# Changing a minibinder against a CENP-V/GFA domain-containing protein

The target was a CENP-V/GFA domain-containing protein from Alphaproteobacteria.

Target sequence: MKRLAQCHCGSLRAKTSGDPLMVSLCHWRDCQRSTGAVAGSGAVFEKAEVTTEGKWKLFERAGADGRKVRFHFCPNCGTSLYWEGDFNPNLRIVAVGAFADPTFPAPLVSVYERSRHDWLQLPDGMARAQRGLVSLAATVDDRPLGERMR

Starting binder: SKKERKLYKLMQLILQVIEIVADNPDNEEKAKKLIKEIEELIKENHDELKEIKKEHPVFKFFIMIIEDMEKEVGNEKERKLLQEMLDLLKKV

Here is the predicted structure of the unmutated complex.
């Protein structure tokens, strides 16, 4: 199955092949800030399953443990389309909303539950964690971004 | 669906073991109990989980993540716990 994700203006694009390895719903405050939405949602792919086209700029931030995440955003419209982390350099995460496809595979897990909006309801029995999924191999820093290095 | 609930249960158990390794590594006994629950779940639902594994890459994802964590843990007890869980997932 091939799918297309794109930024708001369409100039930055990501073409994906196959189903994502994982789709998560992320309630971490930085997931909320980085998307401007009540929760973020990323679809995890191996890099080889994602081809990208168009100009991008990079925003990089670190958690308190020094692990870095690199967000690729469109310089024209600002959409943050895909990101990569030092935890696993072979993975690329694509913003689920950028597919604009209501049939896209649903999240299998909800992470950083302590900062989930309590009015945001989830399917019964969905797996939940207080930590992040991709960063479970190391210390998870959930402090406000202003208390960490950039 | 019943398949979806079994997958959710399996993932929840995996996440609980990972949480102990990350936050409470001295609680080896609880982690071993959870790993046994994973083993029992897999045995009771082998055919369904095998079908899920063929259709969904989620097992590949957890195998990759656990292998990466095994390289980064600082002691043999944690590594062995992760290896036990990894072996169970690979058998599906």
């Amino acid at each position: 199955m091939k799918r297309l994700a794109q930024c708001h203006c369409g100039s930055l694009r990501a073409k994906t092949s196959g189903d994502p390895l994982m789709v998560s719903l992320c309630h971490w405050r930085d997931c909320q800030r980085s998307t401007g939405a009540v929760a973020g949602s990323g679809a995890v792919f191996e890099k080889a399953e994602v081809t990208t086209e168009g100009k991008w700029k990079l925003f990089e931030r670190a958690g308190a443990d020094g692990r870095k995440v690199r967000f690729h955003f469109c310089p024209n419209c600002g959409t943050s389309l895909y990101w990569e982390g030092d935890f696993n350099p072979n993975l690329r995460i694509v913003a689920v909303g950028a597919f604009a496809d209501p049939t896209f595979p649903a999240p299998l897990v909800s992470v950083y539950e302590r900062s989930r909006h309590d009015w945001l309801q989830l399917p019964d029995g969905m797996a939940r964690a207080q930590r992040g999924l991709v960063s479970l191999a190391a210390t998870v820093d959930d402090r406000p971004l202003g208390e960490r290095m950039r | 669906s019943k398949k979806e609930r079994k997958l959710y249960k399996l993932m929840q158990l995996i996440l609980q073991v990972i949480e102990i390794v990350a936050d409470n590594p001295d609680n080896e006994e609880k982690a071993k109990k959870l790993i046994k629950e994973i083993e029992e779940l897999i045995k009771e639902n082998h055919d369904e989980l095998k079908e899920i594994k063929k259709e969904h890459p989620v097992f590949k994802f957890f195998i990759m993540i656990i292998e990466d964590m095994e390289k980064e843990v600082g002691n043999e007890k944690e590594r062995k716990l992760l290896q036990e869980m990894l072996d169970l997932l690979k058998k599906v």

All structures and binding outcomes here were predicted computationally, not measured.

## Ala22 to Arg, Lys60 to Pro, Ile65 to Val

The binder with Arg22, Pro60 and Val65 was predicted to bind less avidly than the starting design, which remained the running best. Arg22, in helix 1, gained a hydrogen bond to the target's Gly132 backbone, and Val65 settled against its Leu133. Proline, however, removed Lys60's salt bridge to target Glu46 and may have strained helix 3.

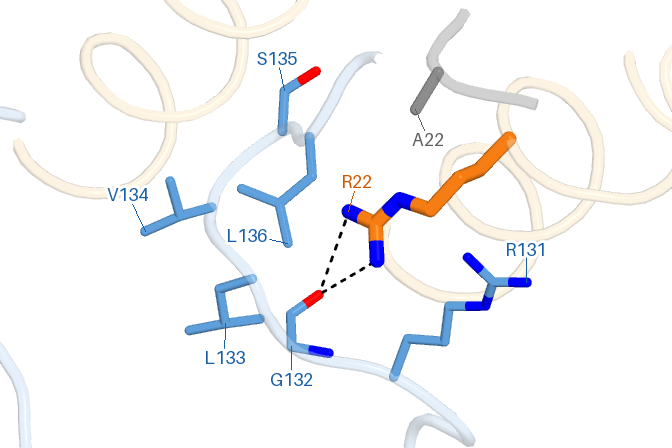
Ala22 to Arg near target Arg131, Gly132 and Leu136, with the old side chain gray, the new orange and the target blue. Each close-up shows one of several predicted models, with close polar atoms joined by dashes; the text goes by what most predictions agree on, which may be fewer bonds.

## Tyr8 to Gln, Pro57 to Lys, Glu72 to Lys

Given Gln8, Lys57 and Lys72, this mutant was expected to surpass the running best, and it took over. Like the proline, Lys57 lay against target Leu21, but it added a salt bridge to Glu49 and a hydrogen bond to the Asp19 backbone, plausibly suiting this acidic patch. Lys72 switched its salt bridge from the target's Arg67 to Asp65. Gln8 kept tyrosine's contact with target Gly125 but lost Leu108 and Met126.

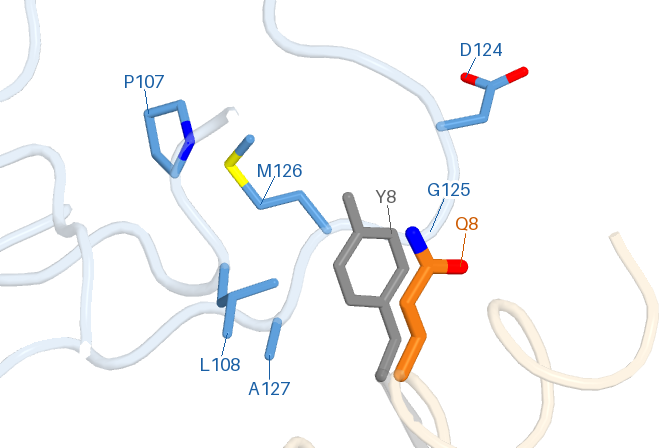
Tyr8 to Gln near target Leu108, Gly125 and Met126.

## Leu15 to Arg, Asp23 to His, Val58 to Pro

Against the running best, Arg15, His23 and Pro58 sharply lowered predicted affinity. Arg15 hydrogen-bonded to the target's Arg128 backbone but gave up leucine's packing against Val109 and Ala127, a nonpolar patch probably ill suited to a charge. His23 reduced the salt bridge with target Arg131 to a hydrogen bond. Pro58 touched target Leu21 and Leu108 but lacked a backbone NH.

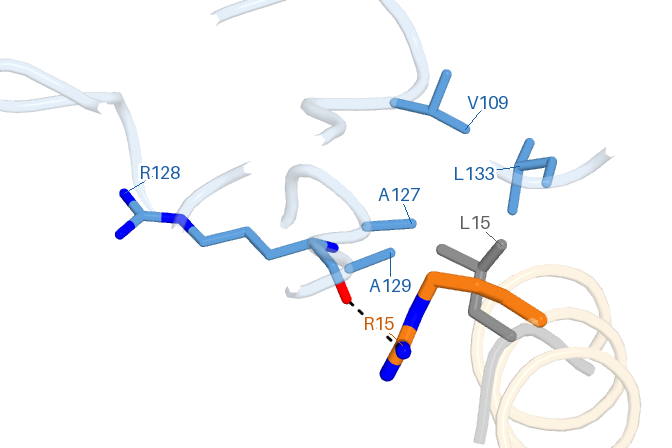
Leu15 to Arg near target Val109, Ala127 and Arg128.

## Val58 to Thr, Phe62 to Asn, Asp68 to Asn

For Thr58, Asn62 and Asn68, predicted binding moved downward. Thr58 still met target Leu108, but Asn62 lost phenylalanine's contact with Met22, and neutral Asn68 lost the salt bridge to Arg67. Either loss could have contributed.

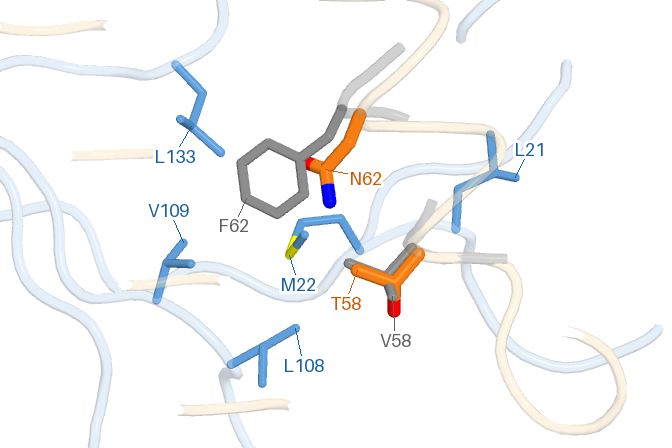
Val58 to Thr and Phe62 to Asn near target Leu21, Met22 and Leu108.

## Glu19 to Thr, Lys60 to Met, Ile65 to Val

The mutant carrying Thr19, Met60 and Val65 was predicted to bind less avidly than the running best. Glu19 had hydrogen-bonded to the target backbone at Gln130 and Arg131, whereas threonine merely rested against Arg128 and Ala129. Uncharged Met60 could not pair with target Glu46, although the binder's Lys57 picked up that salt bridge. Val65 only grazed target Phe87 and Leu133, where isoleucine had packed.

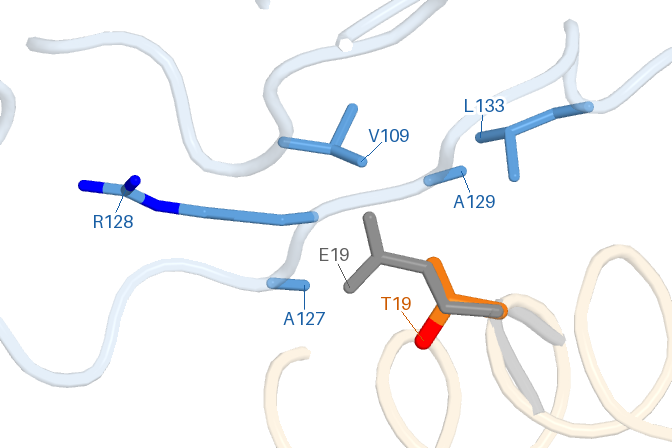
Glu19 to Thr near target Arg128 and Ala129, with the old binder laid onto the new pose.

## Gln8 to Arg, Glu19 to Met, Lys72 to Ala

Given Arg8, Met19 and Ala72, binding was expected to fall far short of the running best. The binder shifted, with Arg8 now against target Leu108. Met19 packed broadly, including against target Val109 and Leu133, but lost glutamate's backbone hydrogen bonds, while Ala72 gave up the salt bridge to Asp65. Extra hydrophobic contact apparently could not replace those polar anchors.

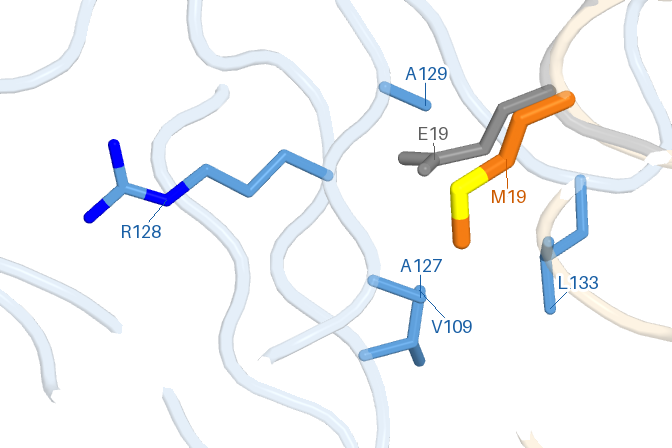
Glu19 to Met near target Val109, Ala129 and Leu133, with the old binder laid onto the new pose.

## Lys57 to Trp, Lys60 to His, Met64 to Ser, Asp68 to Leu

Relative to the running best, Trp57, His60, Ser64 and Leu68 greatly lowered computed affinity. Helix 3 lost its salt bridges to target Glu49, Glu46 and Arg67, along with Met64's packing against Leu21 and Leu91. Trp57 and Leu68 found hydrophobic partners, but the pose moved and the binder's Phe61 left target Leu21 and Val44.

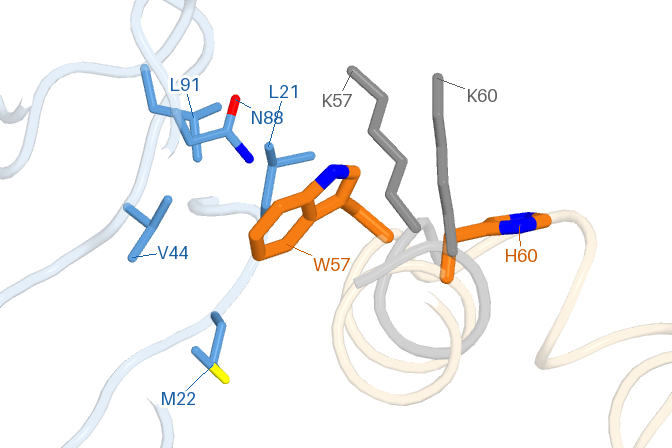
Lys57 to Trp and Lys60 to His near target Leu21, Met22 and Leu91, with the old binder laid onto the new pose.

## Gln12 to Ile, Glu19 to Trp, Lys57 to Trp

With Ile12, Trp19 and Trp57, predicted binding went steeply downward. The binder could not be placed reliably, so its new contacts were unknown. Each original residue had hydrogen-bonded to the target backbone, and replacing them all with hydrophobic ones probably removed what held it in register.

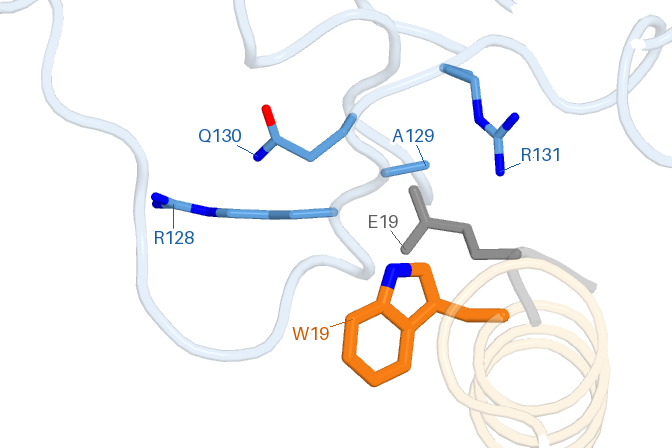
Glu19 to Trp near target Ala129, Gln130 and Arg131.

## Met11 to Ser, Ile18 to Phe, Glu19 to Asp, Ile65 to Val

The binder with Ser11, Phe18, Asp19 and Val65 was predicted to bind more avidly, and became the running best. Phe18 reached target Leu133, where isoleucine had made no lasting contact. The shorter Asp19 preserved the hydrogen bonds to the target's Gln130 and Arg131 backbone and added packing against Gln130. Ser11 still touched target Leu108, and Val65 kept Leu133 but not Phe87. The new aromatic contact plausibly helped, though no change was tested alone.

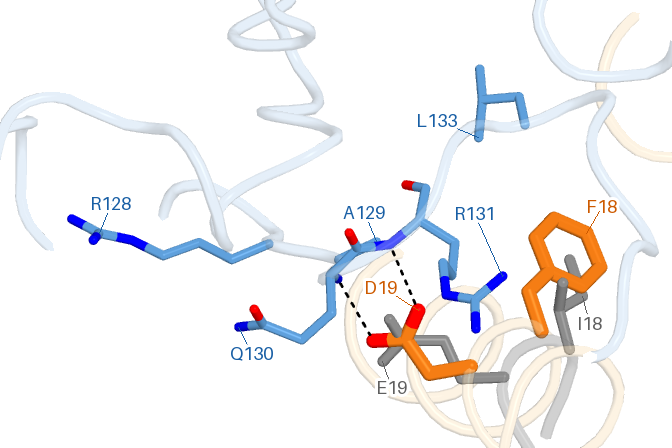
Glu19 to Asp and Ile18 to Phe near target Gln130, Arg131 and Leu133.

## Gln8 to Arg, Leu15 to Met, Ala22 to Arg

Given Arg8, Met15 and Arg22, the mutant was expected to fall short of the running best. Arg8 only brushed target Gly125, where glutamine had packed, and Met15 traded Ala127 and Arg128 for Leu133. Those losses may have outweighed Arg22's new hydrogen bonds to the target's Gly132 and Leu133 backbone.

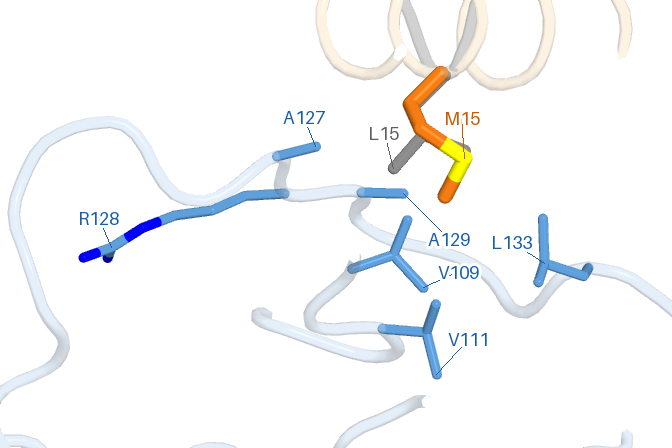
Leu15 to Met near target Val109, Ala127, Arg128 and Leu133.

## Gln12 to Phe, Leu15 to Met, Ala22 to Val

Compared with the running best, Phe12, Met15 and Val22 lowered predicted affinity. Phe12 stayed against target Ala127 but lost the hydrogen bond to the Arg128 backbone, which the binder's Gln16 took up. Met15 repeated its earlier trade, and Val22 added target Leu136. The methionine shared by both mutants hinted that leucine fitted better.

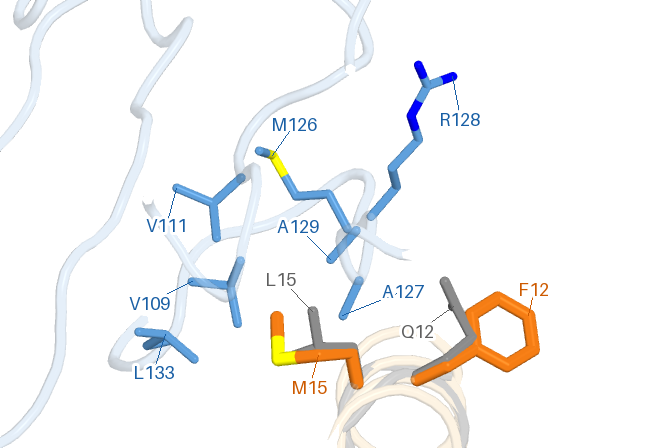
Leu15 to Met and Gln12 to Phe near target Val109, Ala127 and Arg128.

## Gln8 to Glu, Ala22 to Ile, Lys57 to Ser

For Glu8, Ile22 and Ser57, the predicted direction of binding was downward. Glu8 kept target Gly125, and Ile22 added Leu136 to alanine's contact with Arg131. The likelier cost was Ser57, which still touched target Leu21 but lost lysine's bonds to Asp19 and Glu49.

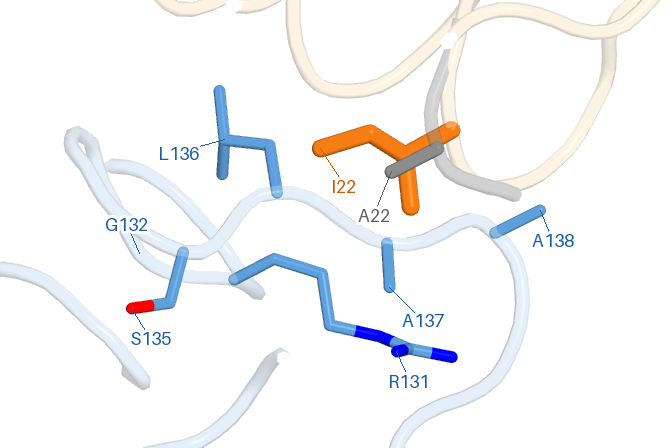
Ala22 to Ile near target Arg131 and Leu136.

## Pro25 to Lys, Val58 to Ala, Met69 to Ala

The mutant with Lys25, Ala58 and Ala69 was predicted to bind more avidly than the running best, and replaced it. Ala58 gave up valine's contact with target Leu108 but formed a main-chain hydrogen bond with Leu21, while the binder's Phe62 gained Leu108. Ala69 still met target Leu136. The smaller side chains may have let helix 3 sit closer. Loop position 25 had no stable target contact before or after.

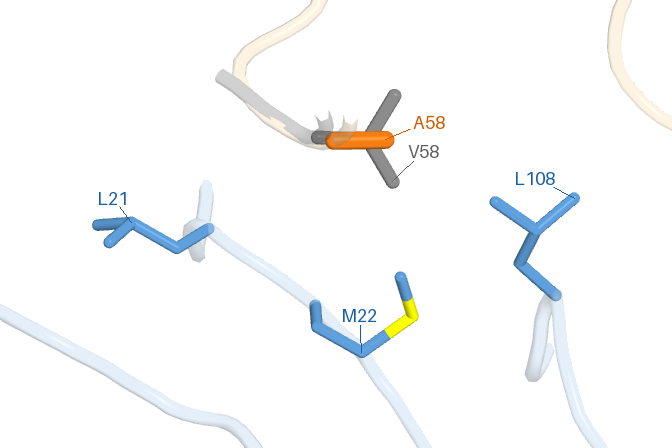
Val58 to Ala near target Leu21, Met22 and Leu108.

## Ser11 to Asn, Lys57 to Gly, Ala69 to Met, Lys72 to Glu

Given Asn11, Gly57, Met69 and Glu72, binding was expected to fall below the running best. Glu72 turned a like-charge encounter with target Arg67 into a salt bridge, and Met69 kept Leu136. But Gly57 lost the bonds to target Asp19 and Glu49, and Asn11 loosened from Leu108, probably outweighing the better charge pairing.

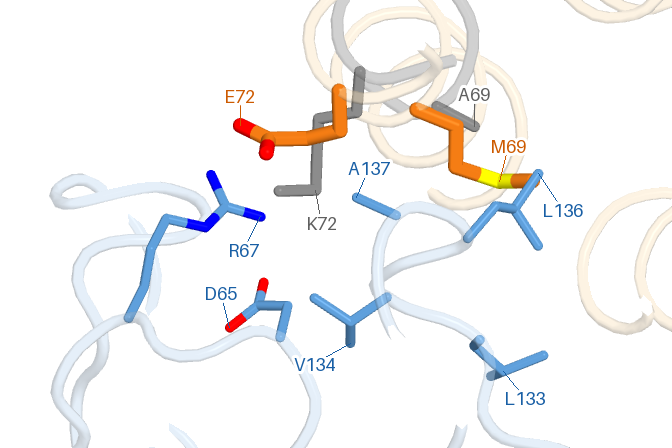
Lys72 to Glu and Ala69 to Met near target Asp65, Arg67 and Leu136.

## Leu7 to Ala, Lys57 to Glu, Ala69 to Leu

From the running best's baseline, Ala7, Glu57 and Leu69 lowered modelled affinity substantially. Ala7 no longer reached target Leu108, and position 69 moved from Leu136 to Val134. Glu57 lost the bonds to target Asp19 and Glu49, and its negative charge was probably unwelcome near both.

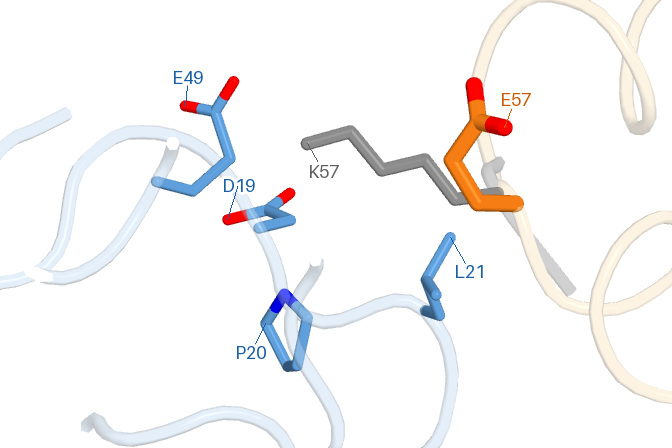
Lys57 to Glu near target Asp19, Leu21 and Glu49.

## Phe18 to Ile, Phe61 to Ile, Ala69 to Ile

With Ile18, Ile61 and Ile69, predicted binding moved downward. Ile18 touched target Gly132 instead of Leu133 and Leu136, Ile61 kept Leu21 and Met22 but lost Val44, and Ile69 lost Leu136. Isoleucine apparently lacked the reach of the aromatic rings.

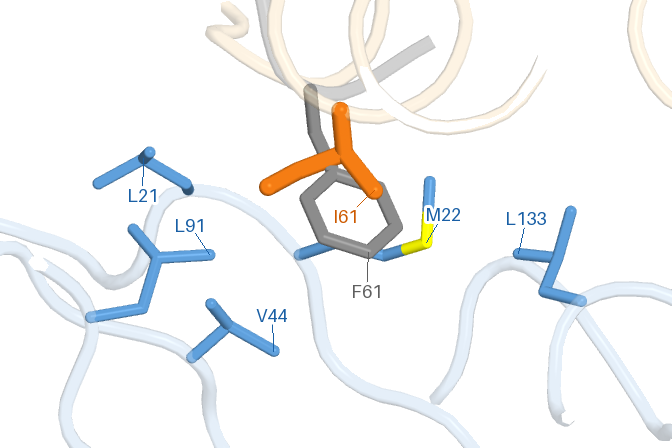
Phe61 to Ile near target Leu21, Met22 and Val44.

## What the target wants from a binder

The best design overall had a confidently modelled interface and was predicted to bind far better than the start. It carried Tyr8 to Gln, Met11 to Ser, Ile18 to Phe, Glu19 to Asp, Pro25 to Lys, Pro57 to Lys, Val58 to Ala, Ile65 to Val, Met69 to Ala and Glu72 to Lys.

Final binder: SKKERKLQKLSQLILQVFDIVADNKDNEEKAKKLIKEIEELIKENHDELKEIKKEHKAFKFFIMVIEDAEKKVGNEKERKLLQEMLDLLKKV

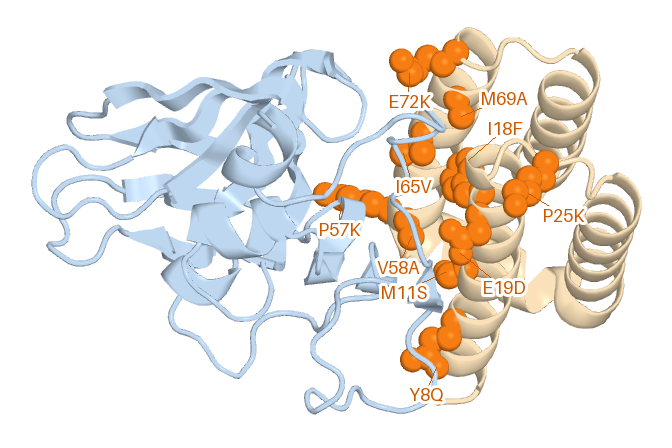
The final complex, with the target pale blue, the binder pale orange and side chains differing from the start as orange spheres.

Because changes came in groups, preferences at single positions remain inferences. On helix 1, the predictions favor Leu7 against target Leu108, Leu15 against Val109 and Ala127, and an aromatic residue at 18 against Leu133 and Leu136. Gln12 and a carboxylate at 19 suit the target's exposed backbone from Arg128 to Arg131, with Asp23 pairing with the Arg131 side chain.

On helix 3, they favor Phe61, Phe62 and Met64 over the target's hydrophobic surface around Leu21, Met22, Val44 and Leu91. Around these, Lys57, Lys60 and Asp68 complement target Glu49, Glu46 and Arg67, respectively.

The predictions also favor keeping binder positions 22, 58 and 69 as small as alanine. They argue against proline at 58 or 60, a charge at 15, an acid at 57, and above all trading the polar anchors at 12, 19 and 57 for hydrophobic bulk.